# Interface mutations in a minibinder against a Phnomibacter ginsenosidimutans methyltransferase

The starting design is an 84-residue minibinder, built of strands and loops, that lies along the edge and across one face of a β-sheet in its target, a methyltransferase from Phnomibacter ginsenosidimutans.

Target sequence: MNGTLVIDYLNVHYAEDHFQYQSDTTLNGYHFHVTKWMDENHFYKKIEVEHDDFTEPHVYTEKVAKFSLGDFTDMLAFQGMQITEVFGDYNLGAYDVRHTPRMIMLAKKIRY

Starting design: SDVRIIGAVEMEDQNGNEFTLVLILYRDDDGELKLTVLIIRPDGTITEVTFDEDEFTLPEDGWDNPTVVIDPETGEVIYVVFLQ

Predicted structure:
């Protein structure tokens, strides 16, 4: 494939600075109870979902590594890929390590 | 057409079963926005479902990954929502 790989990831610094530890949301009859926490290397999210159709709440835990741009650069280089552009939001504005909400990376294969 | 991956997250359900979600946001050949969700299990099985534009909402300034609701009996993704 000669296309471009797009990886849309959170920006760790922004996420740490804007971190919300709890939320409760109701959408389309689903009741979401979300608790978040973090340690040195990961963000964690526990999601409890209630709905009249469920006999018990459905519970999930998400675990997201705190990967930097440098970490992705190294991982992609190991696979023969090079990052060609990095954007910081869905308007494709410039990535800033401290101030943009996302880290959206475009990469292409350069070696096998 | 270009493919965009929103994120890949490690998940654990209430029974301790681990799986990976891969979310792929893209525009198809007709220009319509699609969200494809892959569930990758440790035994290598992959479940795939695609949502049309009217079945999900993207946050404008969100930093967090979306949340999925999975039917525990079928293993299918039944709802995708972006929460704060």
């Amino acid at each position: 494939m000669n296309g471009t790989l797009v990886i849309d990831y959170l920006n760790v610094h922004y996420a740490e600075d804007h971190f919300q530890y709890q939320s409760d949301t109701t959408l389309n009859g689903y009741h979401f109870h979300v608790t978040k926490w973090m340690d040195e290397n990961h963000f964690y999210k526990k999601i409890e979902v209630e709905h009249d159709d469920f006999t018990e709440p459905h519970v999930y835990t998400e675990k997201v590594a705190k990967f930097s741009l440098g970490d992705f650069t190294d991982m992609l280089a190991f696979q023969g890929m090079q990052i060609t552009e990095v954007f910081g939001d869905y308007n494709l504005g410039a990535y800033d390590v401290r101030h943009t909400p996302r880290m959206i990376m475009l990469a292409k294969k350069i070696r096998y | 057409s270009d493919v965009r991956i929103i994120g890949a997250v490690e998940m654990e359900d209430q029974n301790g079963n681990e799986f990976t979600l891969v979310l792929i946001l893209y525009r198809d050949d007709d220009g319509e926005l699609k969200l494809t969700v892959l569930i990758i299990r440790p035994d290598g099985t992959i479940t795939e479902v695609t949502f049309d534009e009217d079945e999900f909402t993207l946050p404008e300034d969100g930093w967090d990954n979306p949340t999925v609701v999975i039917d525990p009996e079928t293993g299918e993704v039944i709802y995708v929502v972006f929460l704060q």

Binder Glu10, Glu12 and Gln14 form backbone hydrogen bonds with target Lys63, Thr61 and Val59, respectively. In a binder loop, Trp63 nestles among target Leu10, Tyr14, Ala15, Phe19 and Pro101, while its neighbor Asp64 forms salt bridges with target Lys36 and Lys45. Binder Thr67, Val69, Tyr79, Val81 and Leu83 cover a hydrophobic patch around target Tyr30 and Phe32.

All structures and effects on binding are computational predictions, not measurements. Each mutant is made from and compared with the current lead, initially the starting design.

## 1. Q14K

Q14K is predicted to be deleterious. Binder Gln14 rests against target Val59 and hydrogen-bonds to its backbone, whereas the lysine mutant cannot be placed reliably on the target. A neutral amide may suit this strand edge better than a flexible, charged side chain.

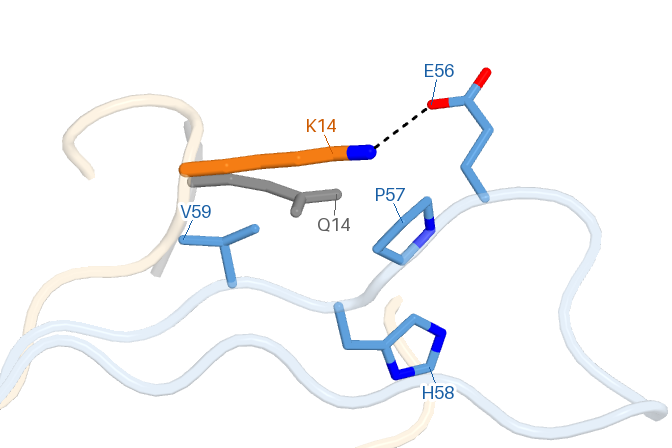
Q14K, with the old side chain in gray, the new one in orange, and target Glu56, Pro57, His58 and Val59 in blue. These views use one predicted model apiece and draw its polar contacts as dashes; only those that persist from model to model count as bonds in the text.

## 2. V9W, Q14H, W63H, D64E

Together, V9W, Q14H, W63H and D64E are predicted to be neutral, and the lead is unchanged. Binder His63 retains only target Tyr14 and Pro101 of the tryptophan's partners, but binder Trp9 adds a hydrogen bond to target Glu62 and contact with Val64. Binder His14 preserves the strand pairing, and Glu64 both salt bridges. Gains and losses may cancel.

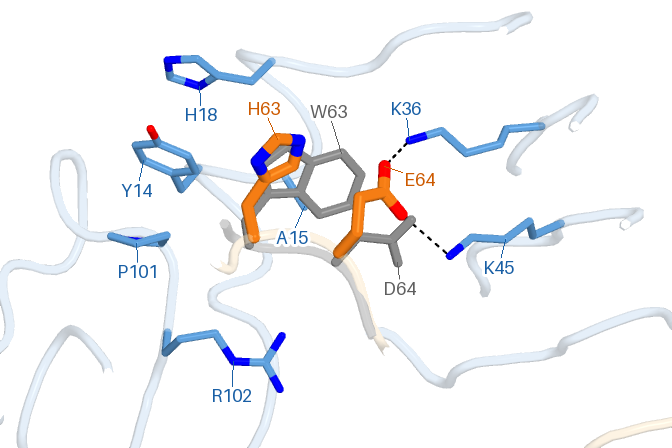
W63H and D64E beside target Tyr14, Lys36, Lys45, Pro101 and Arg102.

## 3. I5L, M11F, L83P, Q84R

The combination of I5L, M11F, L83P and Q84R is expected to hurt. In the lead, binder Met11 lies against target Tyr60 and Glu62, and binder Leu83 against target Thr25 and Phe32; the other two positions are peripheral. The mutant has no dependable binding geometry, so disturbed packing is plausible but cannot be traced to one mutation.

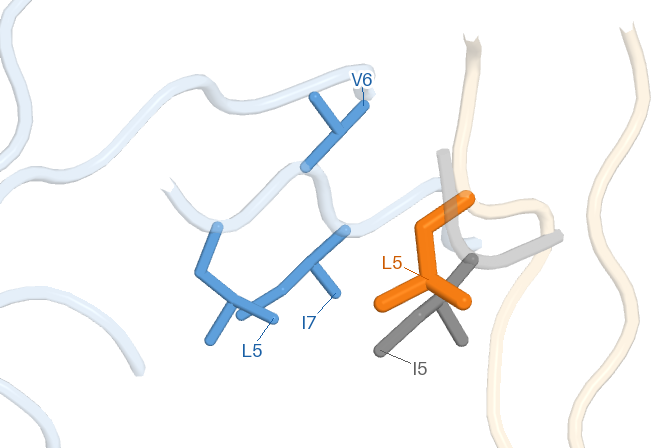
I5L near target Leu5, Val6 and Ile7.

## 4. G62S

G62S is predicted to be beneficial, and this mutant becomes the current lead. Binder Gly62 only grazes target Pro101 and Arg102, and serine adds just a faint contact with target Tyr90. These contacts do not explain the gain.

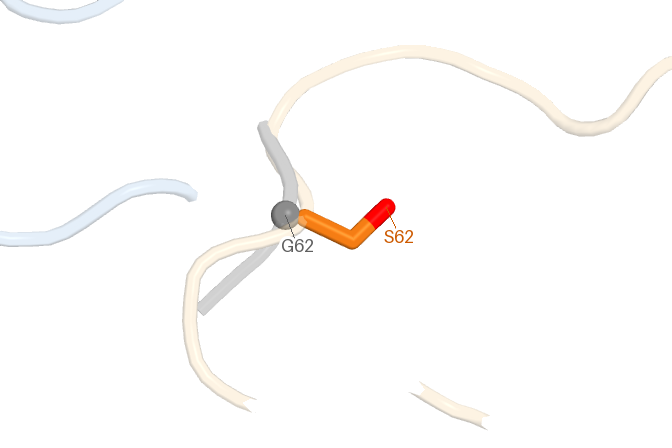
G62S, with no target residue near enough to be drawn.

## 5. V69F

V69F is predicted to be damaging. Binder Val69, on the fifth strand, sits among target Tyr30, Phe32, Val49 and Phe54. With phenylalanine, no reliable complex emerges. The ring is suitably hydrophobic but may be too bulky for the space.

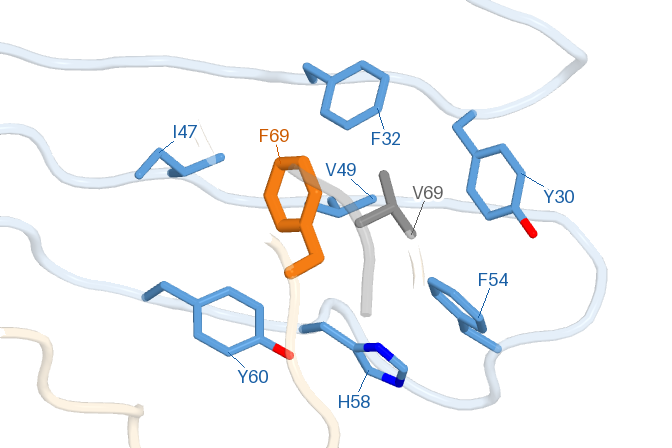
V69F among target Tyr30, Phe32, Val49 and Phe54.

## 6. V69A

V69A is expected to hurt, so the G62S mutant remains the lead. Alanine removes two methyl groups from a side chain facing the target's hydrophobic patch, and the binder's placement becomes uncertain. With its present neighbors, position 69 may need valine's volume.

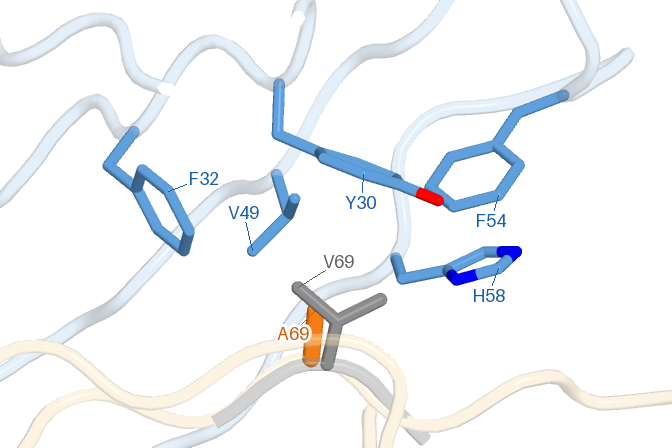
V69A facing target Tyr30, Phe32, Val49, Phe54 and His58.

## 7. I6L, L25F

I6L and L25F are jointly predicted to be tolerated, without a gain, and are not retained. Binder Leu6 keeps a backbone hydrogen bond with target Asp8 and adds one with Val6, while binder Phe25 meets target Tyr90 more fully than leucine does. Loss of the hydrogen bond from binder Ile70 to target Tyr60 may offset these additions.

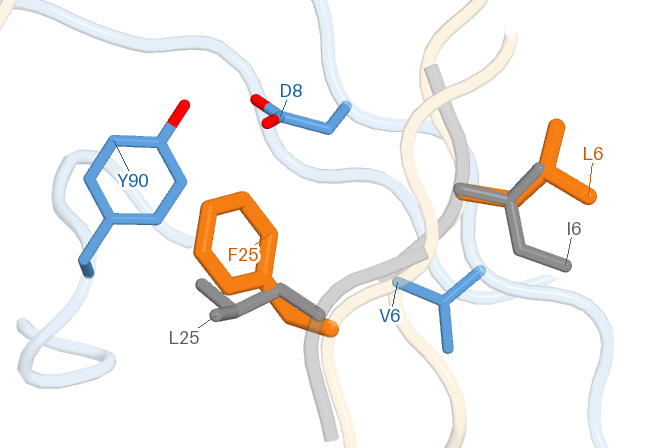
I6L and L25F with target Val6, Asp8 and Tyr90.

## 8. D61N

D61N is expected to make little difference, leaving the lead as it is. Whether aspartate or asparagine, this binder loop residue only brushes target Tyr14 and Pro101, so its charge appears unimportant here.

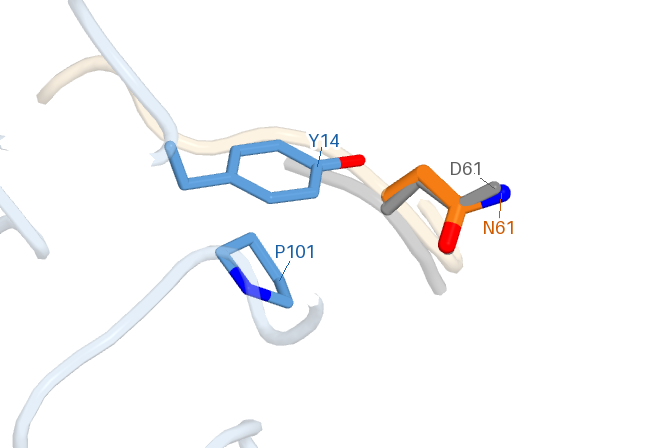
D61N near target Tyr14 and Pro101.

## 9. L23H, D61N, N65D, Y79L

The mutant combining L23H, D61N, N65D and Y79L is predicted to be strongly advantageous and becomes the current lead. On the binder's second strand, His23 hydrogen-bonds to target Asp8, where leucine has no stable partner. Binder Asp65 turns a hydrogen bond with target Arg102 into a salt bridge, although it brings negative charge near target Glu62.

The backbone of binder Asn61 now bonds to target Tyr14, and binder Leu79 keeps contact with target Tyr30 and Phe32 while releasing Asn28. Better polar complementarity may underlie the gain, but no single mutation can be credited; D61N alone is predicted to be neutral.

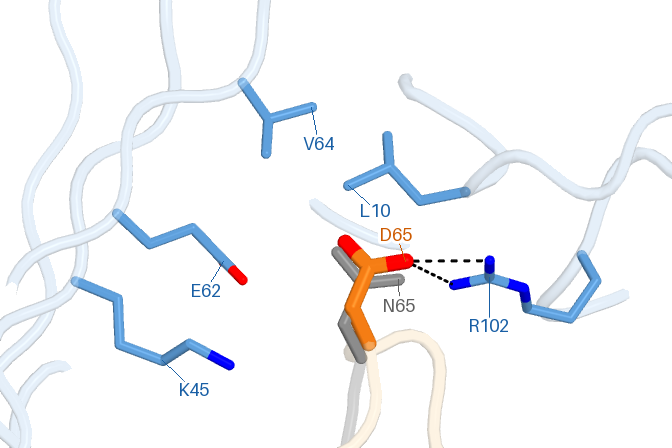
N65D surrounded by target Leu10, Lys45, Glu62, Val64 and Arg102.

## 10. I5N, E12T, P59R, I70V

I5N, E12T, P59R and I70V together are expected to hurt severely. Binder position 5 leaves target Val6 and Asp8 for Ile104, binder Arg59 loses proline's contact with target Tyr90, and binder Val70 scarcely reaches target Tyr60. Binder Thr12 maintains its backbone pairing. Erosion of nonpolar packing at several sites is a likely cause.

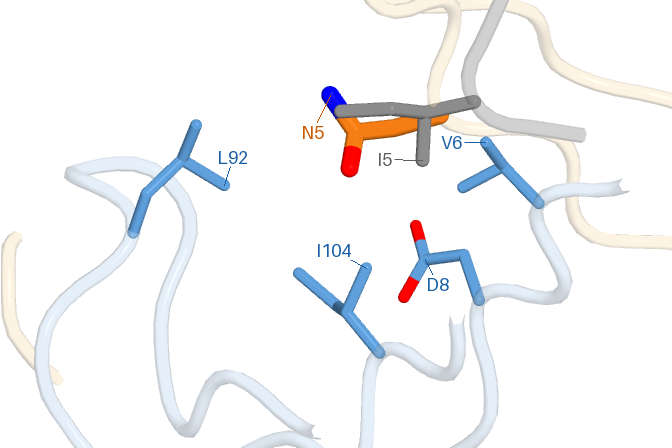
I5N with target Val6, Asp8, Leu92 and Ile104.

## 11. G7N

G7N is predicted to be neutral and is not carried forward. Unlike glycine, binder Asn7 presses against target Asp8 and hydrogen-bonds to its backbone. However, binder His23 loses its bond to that aspartate and binder Met11 leaves target Tyr60, suggesting an even trade.

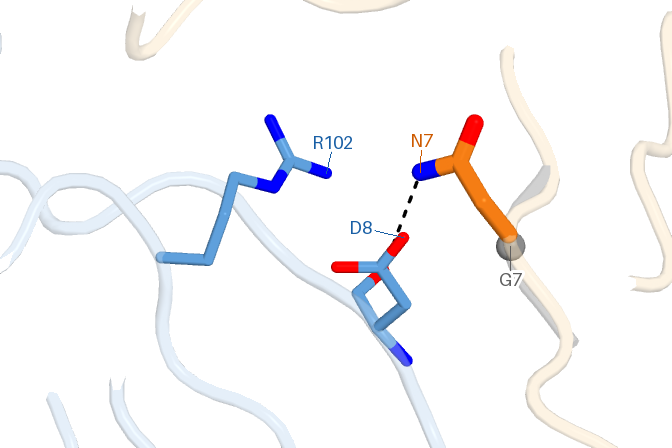
G7N beside target Asp8 and Arg102.

## 12. S1G, P59N, E60Q, I70K

As a set, S1G, P59N, E60Q and I70K are predicted to be highly deleterious. Binder Asn59 largely loses proline's contact with target Tyr90, and binder Lys70 loses isoleucine's with target Tyr60. Binder Gln60 reaches target Tyr90 and Asn91, apparently without compensating, and position 1 stays outside the interface. As in mutant 10, these two tyrosines seem to prefer nonpolar partners.

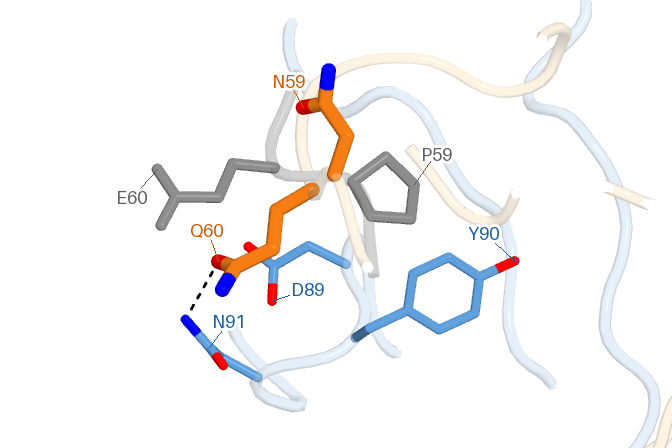
E60Q and P59N near target Asp89, Tyr90 and Asn91.

## 13. S62G, V69A

S62G with V69A is expected to help, and both mutations enter the current lead. Binder Gly62 is marginal to the interface, while Ala69 touches target Tyr30 and Phe32, just as valine does in the preceding lead. Nearby, binder Thr67 gains a hydrogen bond to target Lys45, binder Ile78 meets target Tyr30, and binder Leu83 shifts from target Thr25 and Phe32 to Val34.

This pair undoes the beneficial mutation of mutant 4 and repeats the damaging one of mutant 6, so context appears to matter. Perhaps the intervening Y79L, on the same patch, lets the binder settle differently around alanine, but neither mutation is tested alone in this background.

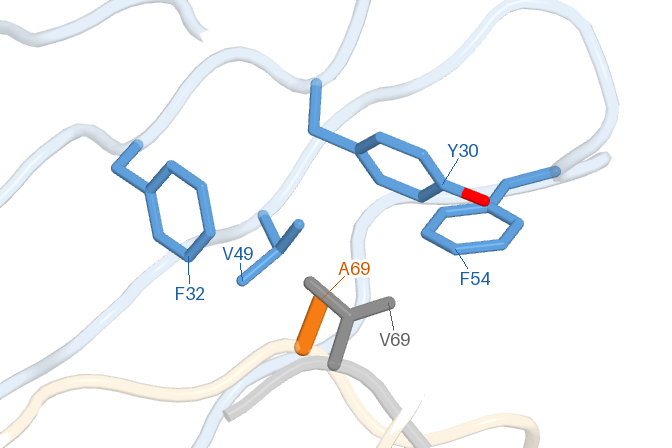
V69A against target Tyr30, Phe32, Val49 and Phe54.

## 14. E10Y, Q14M, E60H, P72E

Combining E10Y, Q14M, E60H and P72E is predicted to be very damaging. Binder Tyr10 loses the backbone pairing with target Lys63, and the bond between binder Ile6 and target Val6 also disappears. Binder Met14 stays paired with target Val59 but lacks glutamine's additional hydrogen bond. Contacts at binder positions 60 and 72 change little, so weakened strand pairing may be responsible.

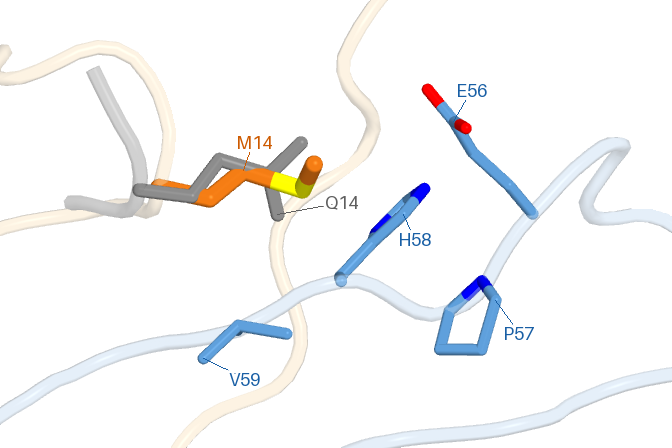
Q14M alongside target Glu56, Pro57, His58 and Val59.

## 15. D64S, P66K, L79E, Q84R

The mutant carrying D64S, P66K, L79E and Q84R is predicted to be strongly deleterious, and it yields no trustworthy complex. D64S removes the charge that pairs with target Lys36 and Lys45, while L79E puts a carboxylate where leucine meets target Leu27, Tyr30 and Phe32. Either could be costly, and effects from the lightly contacting binder positions 66 and 84 cannot be excluded.

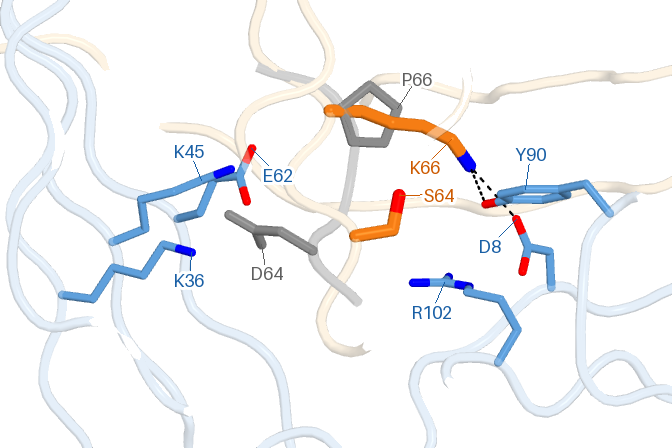
D64S and P66K with target Lys36, Lys45, Glu62 and Arg102.

## 16. P72S

P72S is predicted to be tolerated, but it does not displace the lead. Binder Pro72 leans on target His58 from a loop, whereas serine hardly reaches it. This contact appears dispensable.

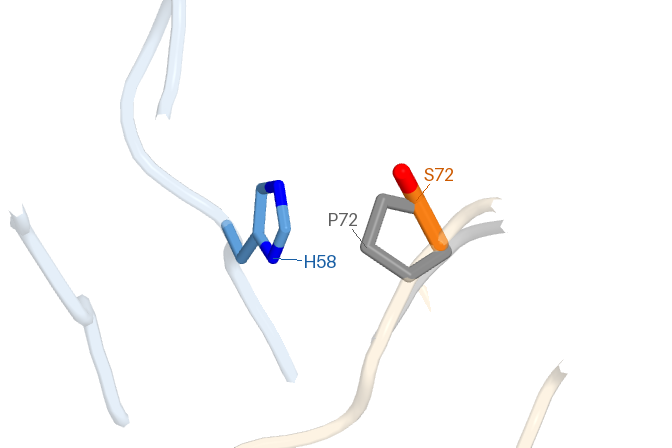
P72S next to target His58.

## 17. G7E

G7E is expected to hurt greatly. Binder Glu7 gains a salt bridge with target Arg102 but crowds the negatively charged target Asp8, which glycine only skims. Binder His23, Pro59 and Asn61 lose their respective contacts with target Asp8, Tyr90 and Tyr14. Because asparagine is tolerated here in an earlier lead, charge repulsion is a likelier cause than the mere addition of a side chain.

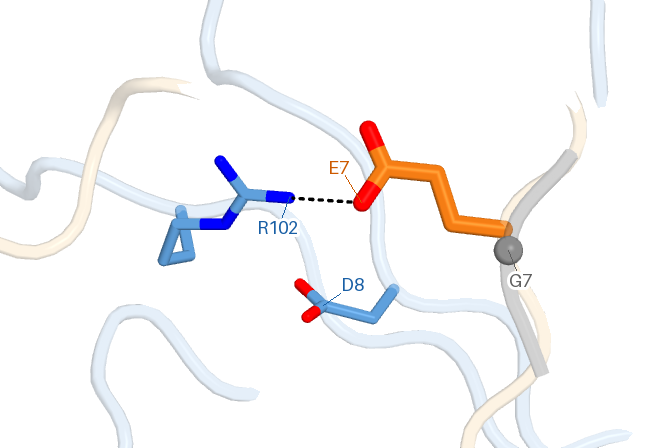
G7E beside target Asp8 and Arg102.

## 18. H23L, D65N

Restoring two starting residues through H23L and D65N is predicted to be highly damaging. Binder Leu23 cannot hydrogen-bond to target Asp8, and binder Asn65 replaces the salt bridge to target Arg102 with hydrogen bonds to it and to target Glu62. Relieving the like-charge contact with that glutamate is apparently insufficient compensation. At least one of binder His23 and Asp65 therefore seems important.

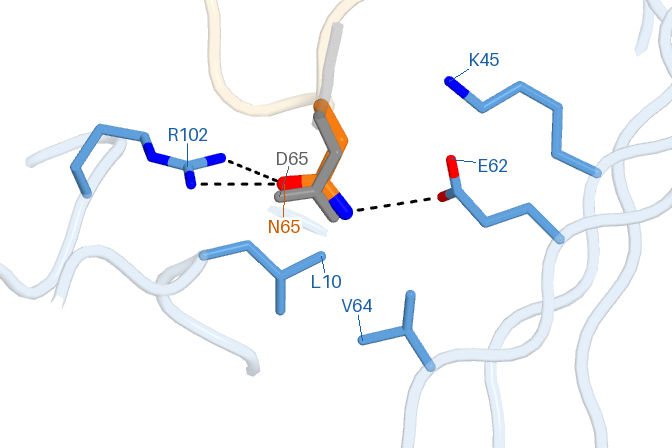
D65N among target Leu10, Lys45, Glu62, Val64 and Arg102.

## 19. V68L

V68L is predicted to be deleterious and is not retained. On the binder's fifth strand, either side chain makes only glancing contact with target Phe32, Ile47, Val49 and Tyr60, which does not explain the result. Binder Phe82 loses its contact with target Tyr90, hinting at an indirect shift.

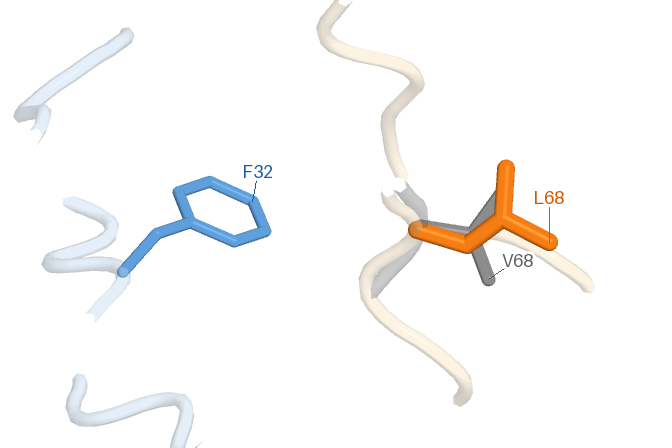
V68L near target Phe32.

## The final design and what the target favors

The best design overall is mutant 13, which differs from the start by L23H, D61N, N65D, V69A and Y79L. It is predicted to bind far better than the starting design, and its interface is modelled with confidence.

Final design: SDVRIIGAVEMEDQNGNEFTLVHILYRDDDGELKLTVLIIRPDGTITEVTFDEDEFTLPENGWDDPTVAIDPETGEVILVVFLQ

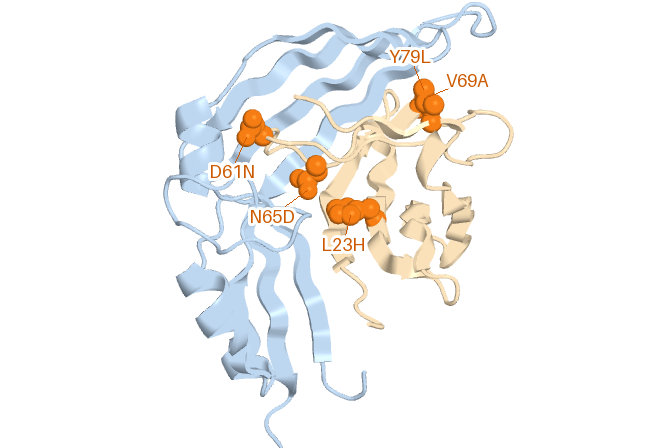
The final complex, with the target in pale blue, the binder in pale orange, and side chains that differ from the start as orange spheres.

The predictions favor a binder that pairs its backbone with two target segments: binder position 6 with target Val6 and Asp8, and binder positions 10, 12 and 14 with target Lys63, Thr61 and Val59. They also favor a hydrogen-bonding histidine at binder position 23 for target Asp8, and acidic residues at binder positions 64 and 65 for target Lys36, Lys45 and Arg102. Binder Trp63 fills the pocket by target Tyr14 and Pro101, although histidine is tolerated in one combination.

The target's aromatic residues are best matched by nonpolar partners: binder Pro59 for target Tyr90, binder Ile70 for target Tyr60, and binder Leu79 and Val81 for the patch around target Phe32. Much of this evidence comes from combined mutations. Binder position 69 favors a small hydrophobic side chain, valine or alanine depending on context.

In the binder, the predictions disfavor negative charge at position 7, lysine at 14, extra bulk at 68 or 69, and combinations that put polar or charged residues at 59, 70 or 79. A new salt bridge need not improve predicted binding if it disturbs the contacts around it.